# Side-chain swaps in a minibinder against ClpS

Target, the ATP-dependent Clp protease adapter protein ClpS from Bacteroidales: MATLGEKKGKSKGKSLGFEIPENDTEEMVDVVFFNDDVTTVEFVIKVLMTVFFLPKEKAVKLTFKVDEEGSAVAGTYTIDIAKSKKALADRMARAENFPLRIELYSHN

Starting minibinder, 65 residues: ESELARAYRNFVRVAASLPGDPQAARYYRVFRGMVEFMERNGDGDDPVIPRIVIDQLRKRAARLQ

Backbone model:
């Protein structure tokens, strides 16, 4: 039996006479924060600590990196977790009228 | 005078030597925000955050020169 093309699964399962799909190679995405001229340092650090659970020192370092480089990866998660964290951070930013931009990119 | 205060004063001196420079203005805004954060959220005995800020002040002052 030959399979062509698009299938790129990994399987941990043993041969059971059929293949049980497993999430063995979960797609990972980077959650990226972008710099802007309105969102405050304090707010960015608050989001990084409370939504992304970064220790304060890492949140401070990341805040400097976003300002210096224009963007930085806050963390790498499965798609579902990343979407949940982005949605919460977006709600927090809009509640304060901050234009904070957070995007998801394939980690590979 | 603390090491942080000295590093900040030196950064301000360098930035003041570049009036109208948009990068210096952006750096100044970030450092002012970070100092305000530290004042509101500081753990008085924690040396880690001040060290990070000092290192960044020095790095960016050097970059402007």
């Amino acid at each position: 039996m030959a399979t062509l093309g698009e299938k790129k699964g990994k399987s941990k399962g043993k041969s059971l006479g059929f293949e049980i799909p497993e999430n063995d190679t979960e797609e990972m995405v980077d959650v990226v924060f972008f710099n802007d001229d309105v969102t405050t340092v304090e707010f960015v650090i608050k989001v990084l600590m409370t939504v992304f659970f970064l220790p304060k020192e890492k949140a401070v370092k990341l805040t400097f990196k976003v300002d210096e480089e224009g963007s930085a990866v806050a963390g790498t998660y499965t798609i579902d977790i990343a979407k949940s964290k982005k949605a919460l951070a977006d709600r927090m930013a809009r509640a304060e009228n901050f234009p904070l931009r957070i995007e998801l990119y394939s980690h590979n | 005078e603390s090491e942080l205060a000295r590093a900040y004063r030196n950064f301000v001196r360098v930035a003041a030597s570049l009036p109208g420079d948009p990068q210096a203005a952006r750096y100044y805004r970030v450092f002012r925000g970070m100092v305000e954060f530290m004042e509101r959220n500081g753990d008085g005995d924690d040396p880690v955050i001040p060290r990070i800020v000092i290192d960044q002040l020095r790095k960016r002052a050097a970059r402007l020169q």

Nothing was measured in a lab; every structure and every effect came from a computer prediction.

The site on ClpS had a hydrophobic centre of V41, I45, V60 and F64. Around it lay the target's acidic D37, E42, E57, D67 and E68 and basic K56 and K61. The binder covered the centre with V30, F31, M34 and F37 from helix 2 and I49, I52, V53 and Q56 from helix 3, while charged side chains formed salt bridges at the rim.

Each mutant was built from and compared with the template, the best design up to that point, beginning with the starting minibinder.

## 1. R29L and F37R

R29L with F37R yielded a binder predicted to grip the target far less firmly than the template. In helix 2, binder R29 had formed a salt bridge with target D37, and binder F37 had rested against target E42, I45 and K56.

The mutant could not be placed reliably, so its contacts were unknown. Leucine cannot keep a salt bridge, and arginine would bring charge beside target I45; either could have contributed. Neither swap was kept.

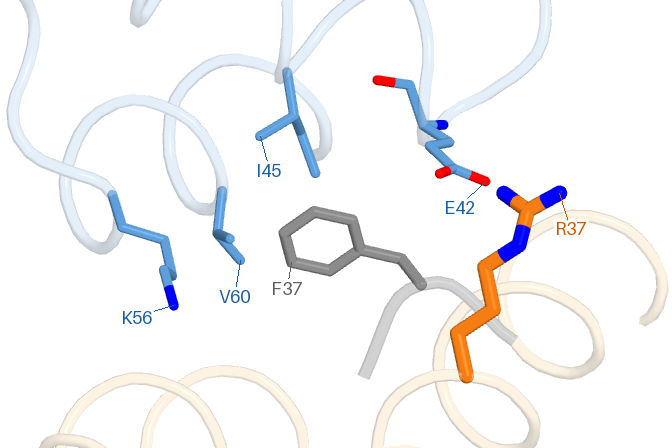
Binder F37R laid onto the template's pose near target E42, I45, K56 and V60, with the old side chain gray, the new one orange and target residues blue. Only one of the repeated predictions is pictured each time, with dashes for its possible hydrogen bonds; the text counts only contacts that most of the models share.

## 2. N41Q and I52E

The annotation for N41Q with I52E was strongly affinity-reducing, as predicted. Binder N41 in helix 2 had made a backbone hydrogen bond to target K56, and binder I52 in helix 3 had touched target E57, K61 and F64.

No dependable binding pose emerged. Burying glutamate's charge against an aromatic ring was a plausible cost, though the swaps were not tested apart. The template stood.

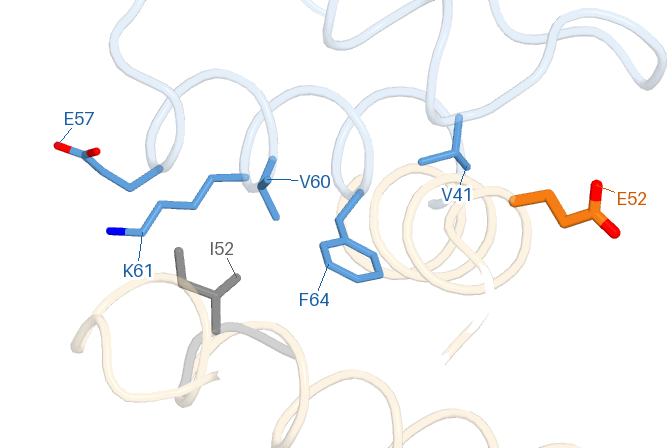
Binder I52E overlaid on the template's pose, with target V41, E57, V60, K61 and F64.

## 3. M34Y

The M34Y mutant, built from the template, was computed to be much the weaker binder. Binder M34 in helix 2 had nestled among target V41, I45, V60 and F64. Tyrosine lost I45 but added hydrogen bonds to target T63 and the F64 backbone.

Elsewhere, binder R29 stopped packing against target D37, and binder V30 and R60 lost their contacts with target F64. The rigid ring probably displaced its neighbours where flexible methionine had fitted, outweighing the new hydrogen bonds. Methionine stayed.

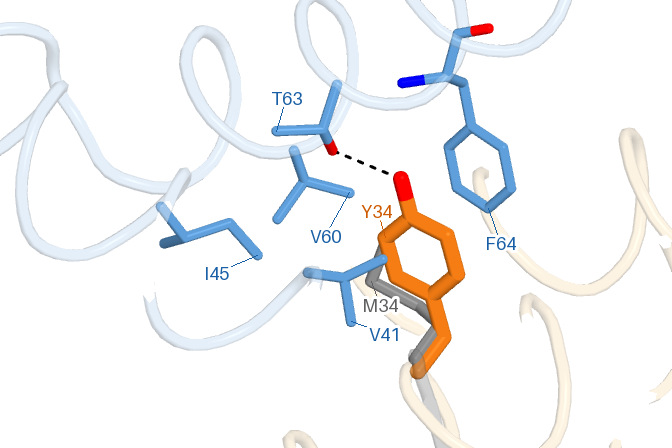
Binder M34Y among target V41, I45, V60, T63 and F64.

## 4. I52L

I52L gave a binder expected to hold the target far less firmly than the template. The helix 3 isoleucine had lain against target E57, K61 and F64; with leucine, the complex was too uncertain to read.

The two residues share size and hydrophobicity but branch at different carbons, which suggested that this position depended on shape. The swap was dropped.

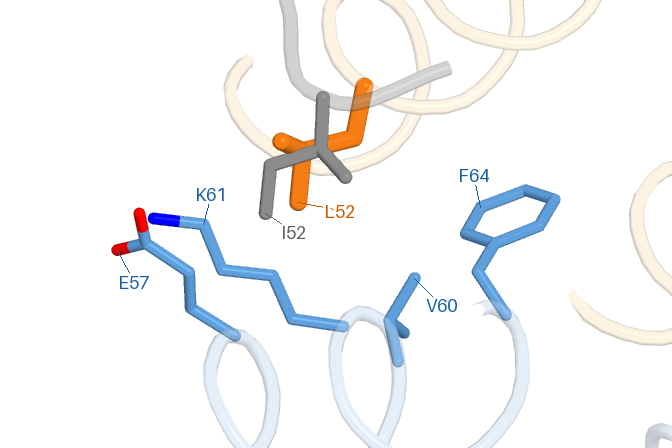
Binder I52L beside target E57, V60, K61 and F64.

## 5. V30R and R60L

The computed annotation for V30R with R60L was strongly affinity-reducing. Binder V30 in helix 2 had touched target F64 and D67. Binder R60 in helix 3 had hydrogen-bonded to the backbone of that F64 and paired with D67.

The mutant had no trustworthy pose. Arginine may have crowded valine's small space, and leucine's side chain could make neither polar link, but their shares of the loss were unresolved. The template was unchanged.

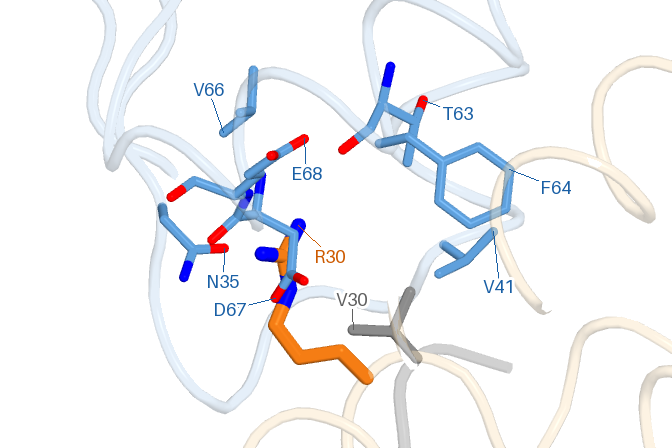
Binder V30R laid onto the template's pose, with target residues including V41, T63, F64 and D67.

## 6. D46N

Built from the template, the D46N mutant was the stronger binder in the prediction. Binder D46, in the loop between helices 2 and 3, had made no steady target contact. Asparagine just brushed target E57.

So faint a contact explained little by itself. More likely, removing a negative charge near a glutamate eased repulsion while preserving side-chain size. D46N was carried into the template.

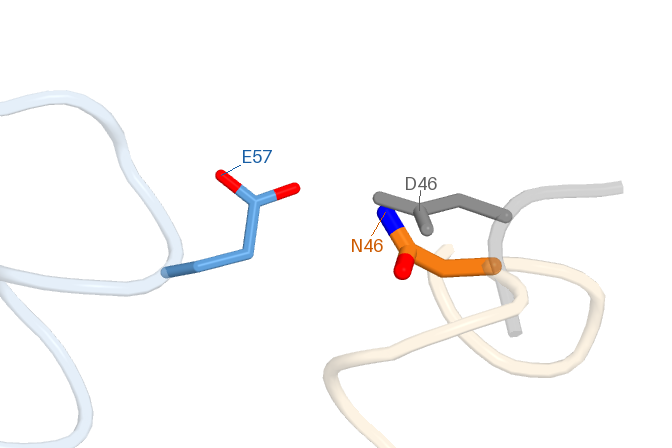
Binder D46N near target E57.

## 7. V53W and Q56V

V53W with Q56V produced a binder whose modelled grip was far looser than the new template's. Both original helix 3 residues had leaned on target F64, and the mutant could not be positioned with confidence.

Tryptophan may have been too bulky beside that ring, or valine too short to replace glutamine. Both swaps were discarded.

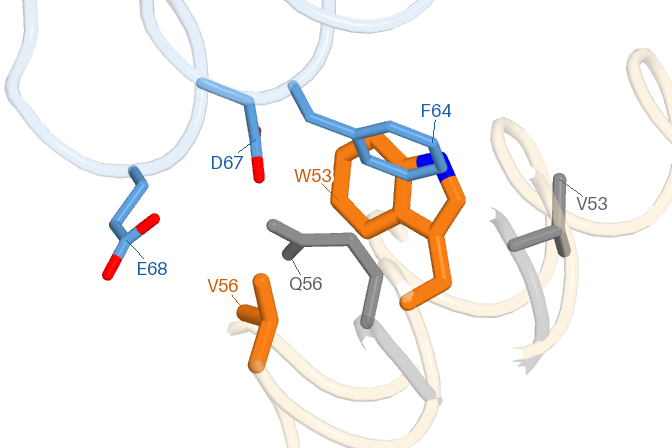
Binder V53W and Q56V overlaid on the template's pose, with target F64, D67 and E68.

## 8. I49T

I49T was annotated as strongly reducing predicted affinity. Binder I49 in helix 3 had packed against target K56, E57 and V60. No reliable complex was obtained with threonine.

Threonine retains isoleucine's branching but is smaller and carries a hydroxyl. It probably offered too little nonpolar surface to the target's valine and the carbon stems of its charged neighbours. Isoleucine stayed.

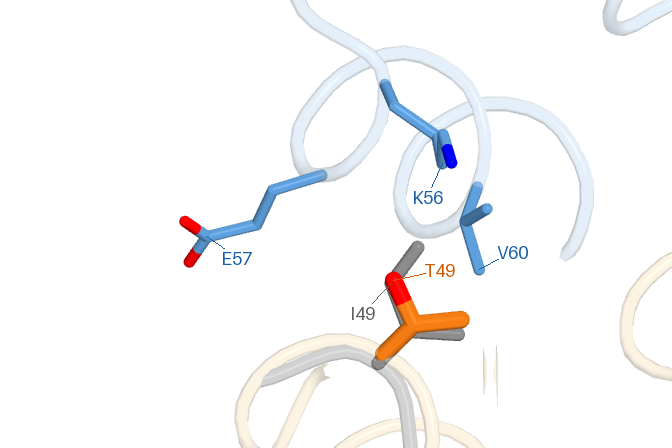
Binder I49T beside target K56, E57 and V60.

## 9. Q56I and K59S

The mutant carrying Q56I and K59S was predicted to bind far more weakly than the template. In helix 3, isoleucine preserved glutamine's contact with target F64, but serine lost lysine's salt bridge to target E68.

Binder R60 picked up a bridge to E68, while binder R29 and I52 stopped packing against target D37 and F64, respectively. The replacement bridge apparently did not make up for the wider disturbance. Neither swap was retained.

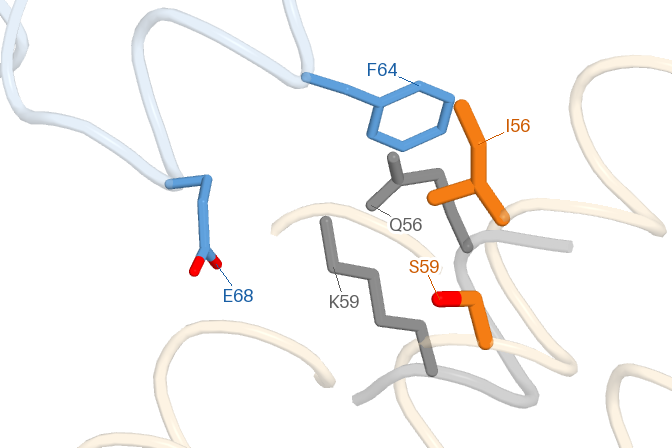
Binder Q56I and K59S with target F64 and E68.

## 10. R40A and Q56L

R40A with Q56L yielded a binder computed to grip far less firmly than the template. Binder R40 in helix 2 had formed a salt bridge with target E42, and binder Q56 had touched target F64.

The new pose was too uncertain to interpret. Alanine could not supply the bridge, and leucine removed a polar tip near the acidic rim; either might have mattered. The template remained.

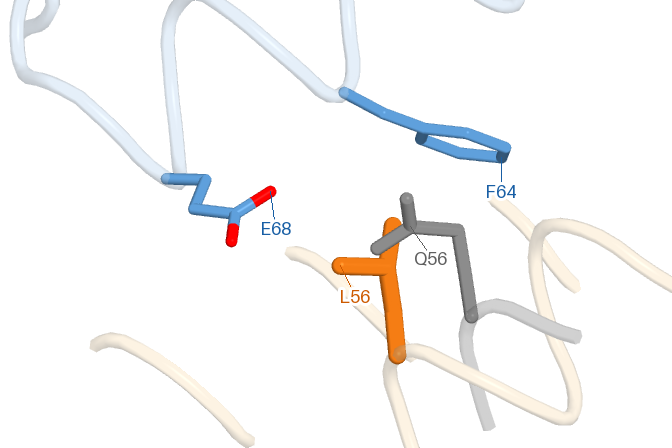
Binder Q56L beside target F64 and E68.

## 11. R29L

The predicted annotation for R29L alone was affinity-reducing. In the current template, binder R29 lay against target D37 and hydrogen-bonded to its backbone. Leucine made no steady contact.

This acidic target loop seemed to suit a long hydrogen-bond donor. The loss was milder than in mutant 1, hinting that F37R had added harm there, although the templates differed. Arginine was kept.

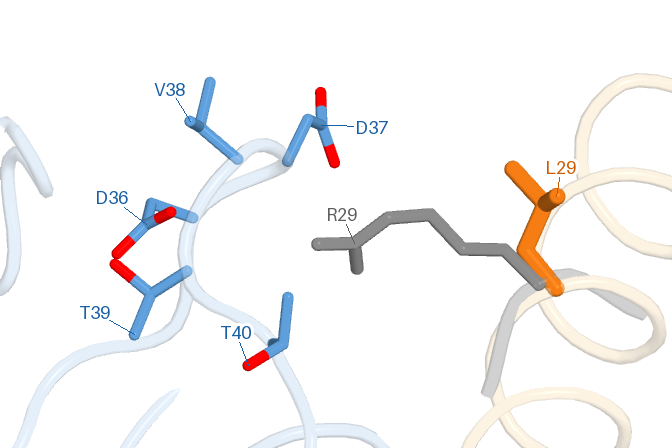
Binder R29L beside target D36, D37, V38, T39 and T40.

## 12. F31W

The F31W mutant, made from the template, was modelled as by far the weaker binder. Binder F31 in helix 2 had met target F64, whereas tryptophan left no credible pose.

Aromatic character was evidently not enough, and the larger double ring may have overfilled the space. The swap was rejected.

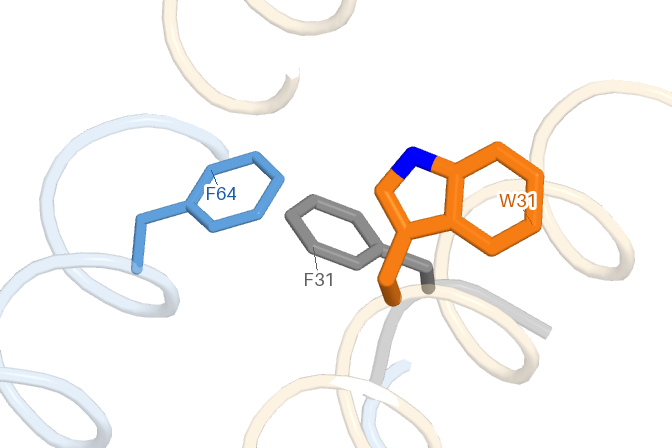
Binder F31W next to target F64.

## 13. Q56M and K59Q

Q56M with K59Q gave a binder expected to hold on far less firmly than the template. Methionine at binder position 56 still touched target F64, but glutamine at 59 only grazed target E68, where lysine had formed a salt bridge.

As in mutant 9, a nonpolar residue at 56 came with a neutral one at 59. The lost charge pair was a plausible shared cause, though it was never isolated. The template stood.

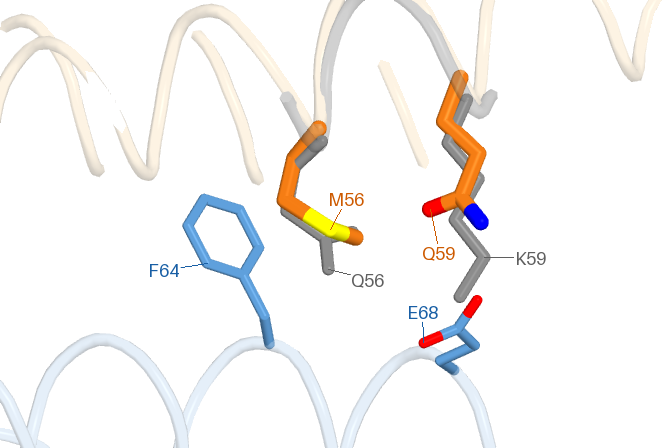
Binder Q56M and K59Q with target F64 and E68.

## 14. I52L and V53A

For I52L with V53A, the computed annotation was strongly affinity-reducing. Binder I52 and V53 had both helped enclose target F64, and their replacements gave no dependable pose.

I52L had already been very costly alone on the earlier template. Shrinking its neighbour did not rescue it, and alanine's own effect could not be read. Both swaps were dropped.

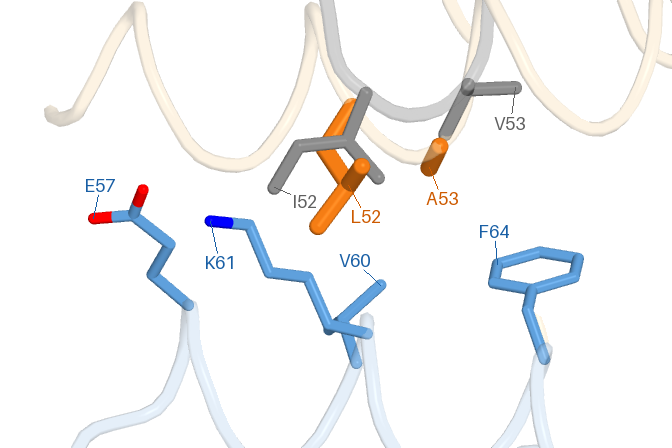
Binder I52L and V53A with target E57, V60, K61 and F64.

## 15. Q56D and K59R

The mutant with Q56D and K59R was, by prediction, a weaker binder than the template. Binder R59 preserved the salt bridge to target E68. Binder D56 still touched target F64 but placed a negative charge close to E68, and binder F31 lost contact with F64.

Repulsion was a likely cost. The surviving bridge might explain why the decline was smaller than in mutants 9 and 13. Neither swap went forward.

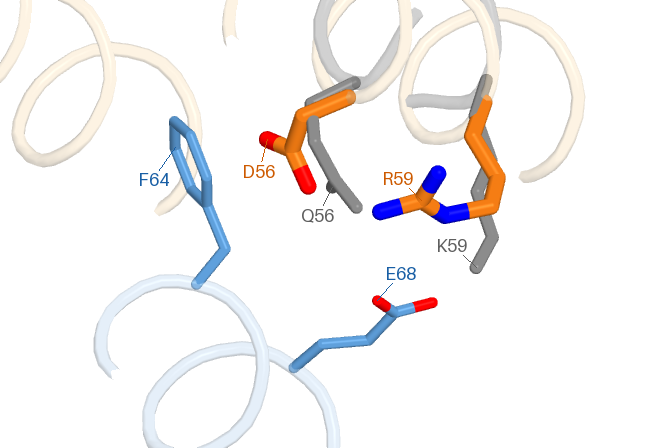
Binder Q56D and K59R with target F64 and E68.

## 16. F31M and D43L

F31M with D43L yielded a binder predicted to grip the target more firmly than the template. Binder M31 maintained the contact with target F64. In the binder's loop, L43 packed against target K56, replacing aspartate's salt bridge.

Binder Q56 gained a hydrogen bond to target E68, while binder F37, I52 and R60 lost their links to target K56, E57 and the F64 backbone, respectively. Flexible methionine may have fitted where tryptophan could not, and leucine may have suited lysine's carbon stem. Neither could be credited alone, and both entered the template.

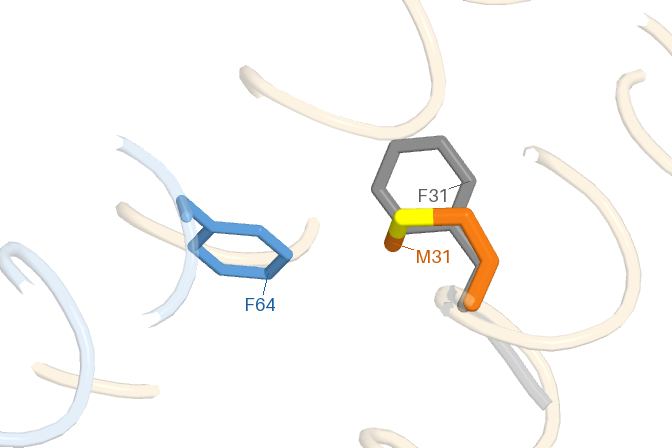
Binder F31M next to target F64.

## 17. N10D and Y27D

The annotation for N10D with Y27D was affinity-enhancing in the prediction. Binder position 10, in helix 1, had no steady target contact before or after. Binder Y27 in helix 2 had none either, and its replacement sat near the like charge of target D67.

Binder R29 gained a hydrogen bond to the backbone of target T39, perhaps through a small shift. The swapped residues' own contacts did not explain the improvement. Both swaps were kept.

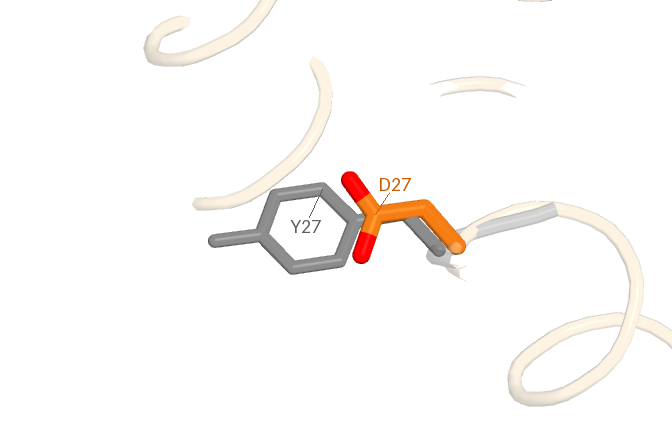
Binder Y27D, with no target residue close enough to be drawn.

## The final design and what the target favored

The best design carried N10D, Y27D, F31M, D43L and D46N. It was predicted to bind far better than the start, with a confidently modelled interface.

Final sequence: ESELARAYRDFVRVAASLPGDPQAARDYRVMRGMVEFMERNGLGDNPVIPRIVIDQLRKRAARLQ

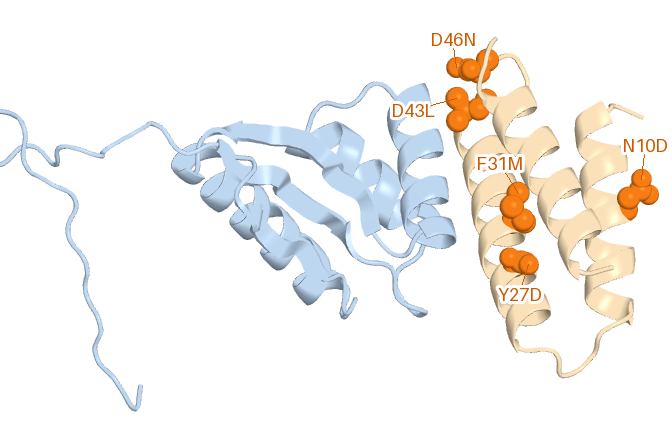
The final complex, with the target pale blue, the binder pale orange and side chains that differ from the start as orange spheres.

The predictions favored a closely fitted nonpolar core over target V41, I45, V60 and F64. Binder M34 spanned that patch, supported by isoleucines at 49 and 52, valines at 30 and 53, F37, and methionine or phenylalanine at 31. Single swaps argued against bulkier rings at 31 and 34, a smaller polar residue at 49 and altered branching at 52. Evidence for 30, 37 and 53 came only from paired swaps.

At the acidic rim, the favored designs kept long basic or polar side chains: binder R29 at the target's D36–T39 loop, binder R40 at target E42, binder R60 at target D67, and binder Q56 and K59 at target E68. Mutants that replaced these fared worse, though only R29 was tested alone.

In the binder's loop, the predictions favored neutral asparagine over aspartate at 46, where it finally hydrogen-bonded to target E57, and, together with M31, leucine at 43 against target K56. Overall, they favored adjusting the edges while avoiding a crowded core or the loss of positive charges facing the target's acids.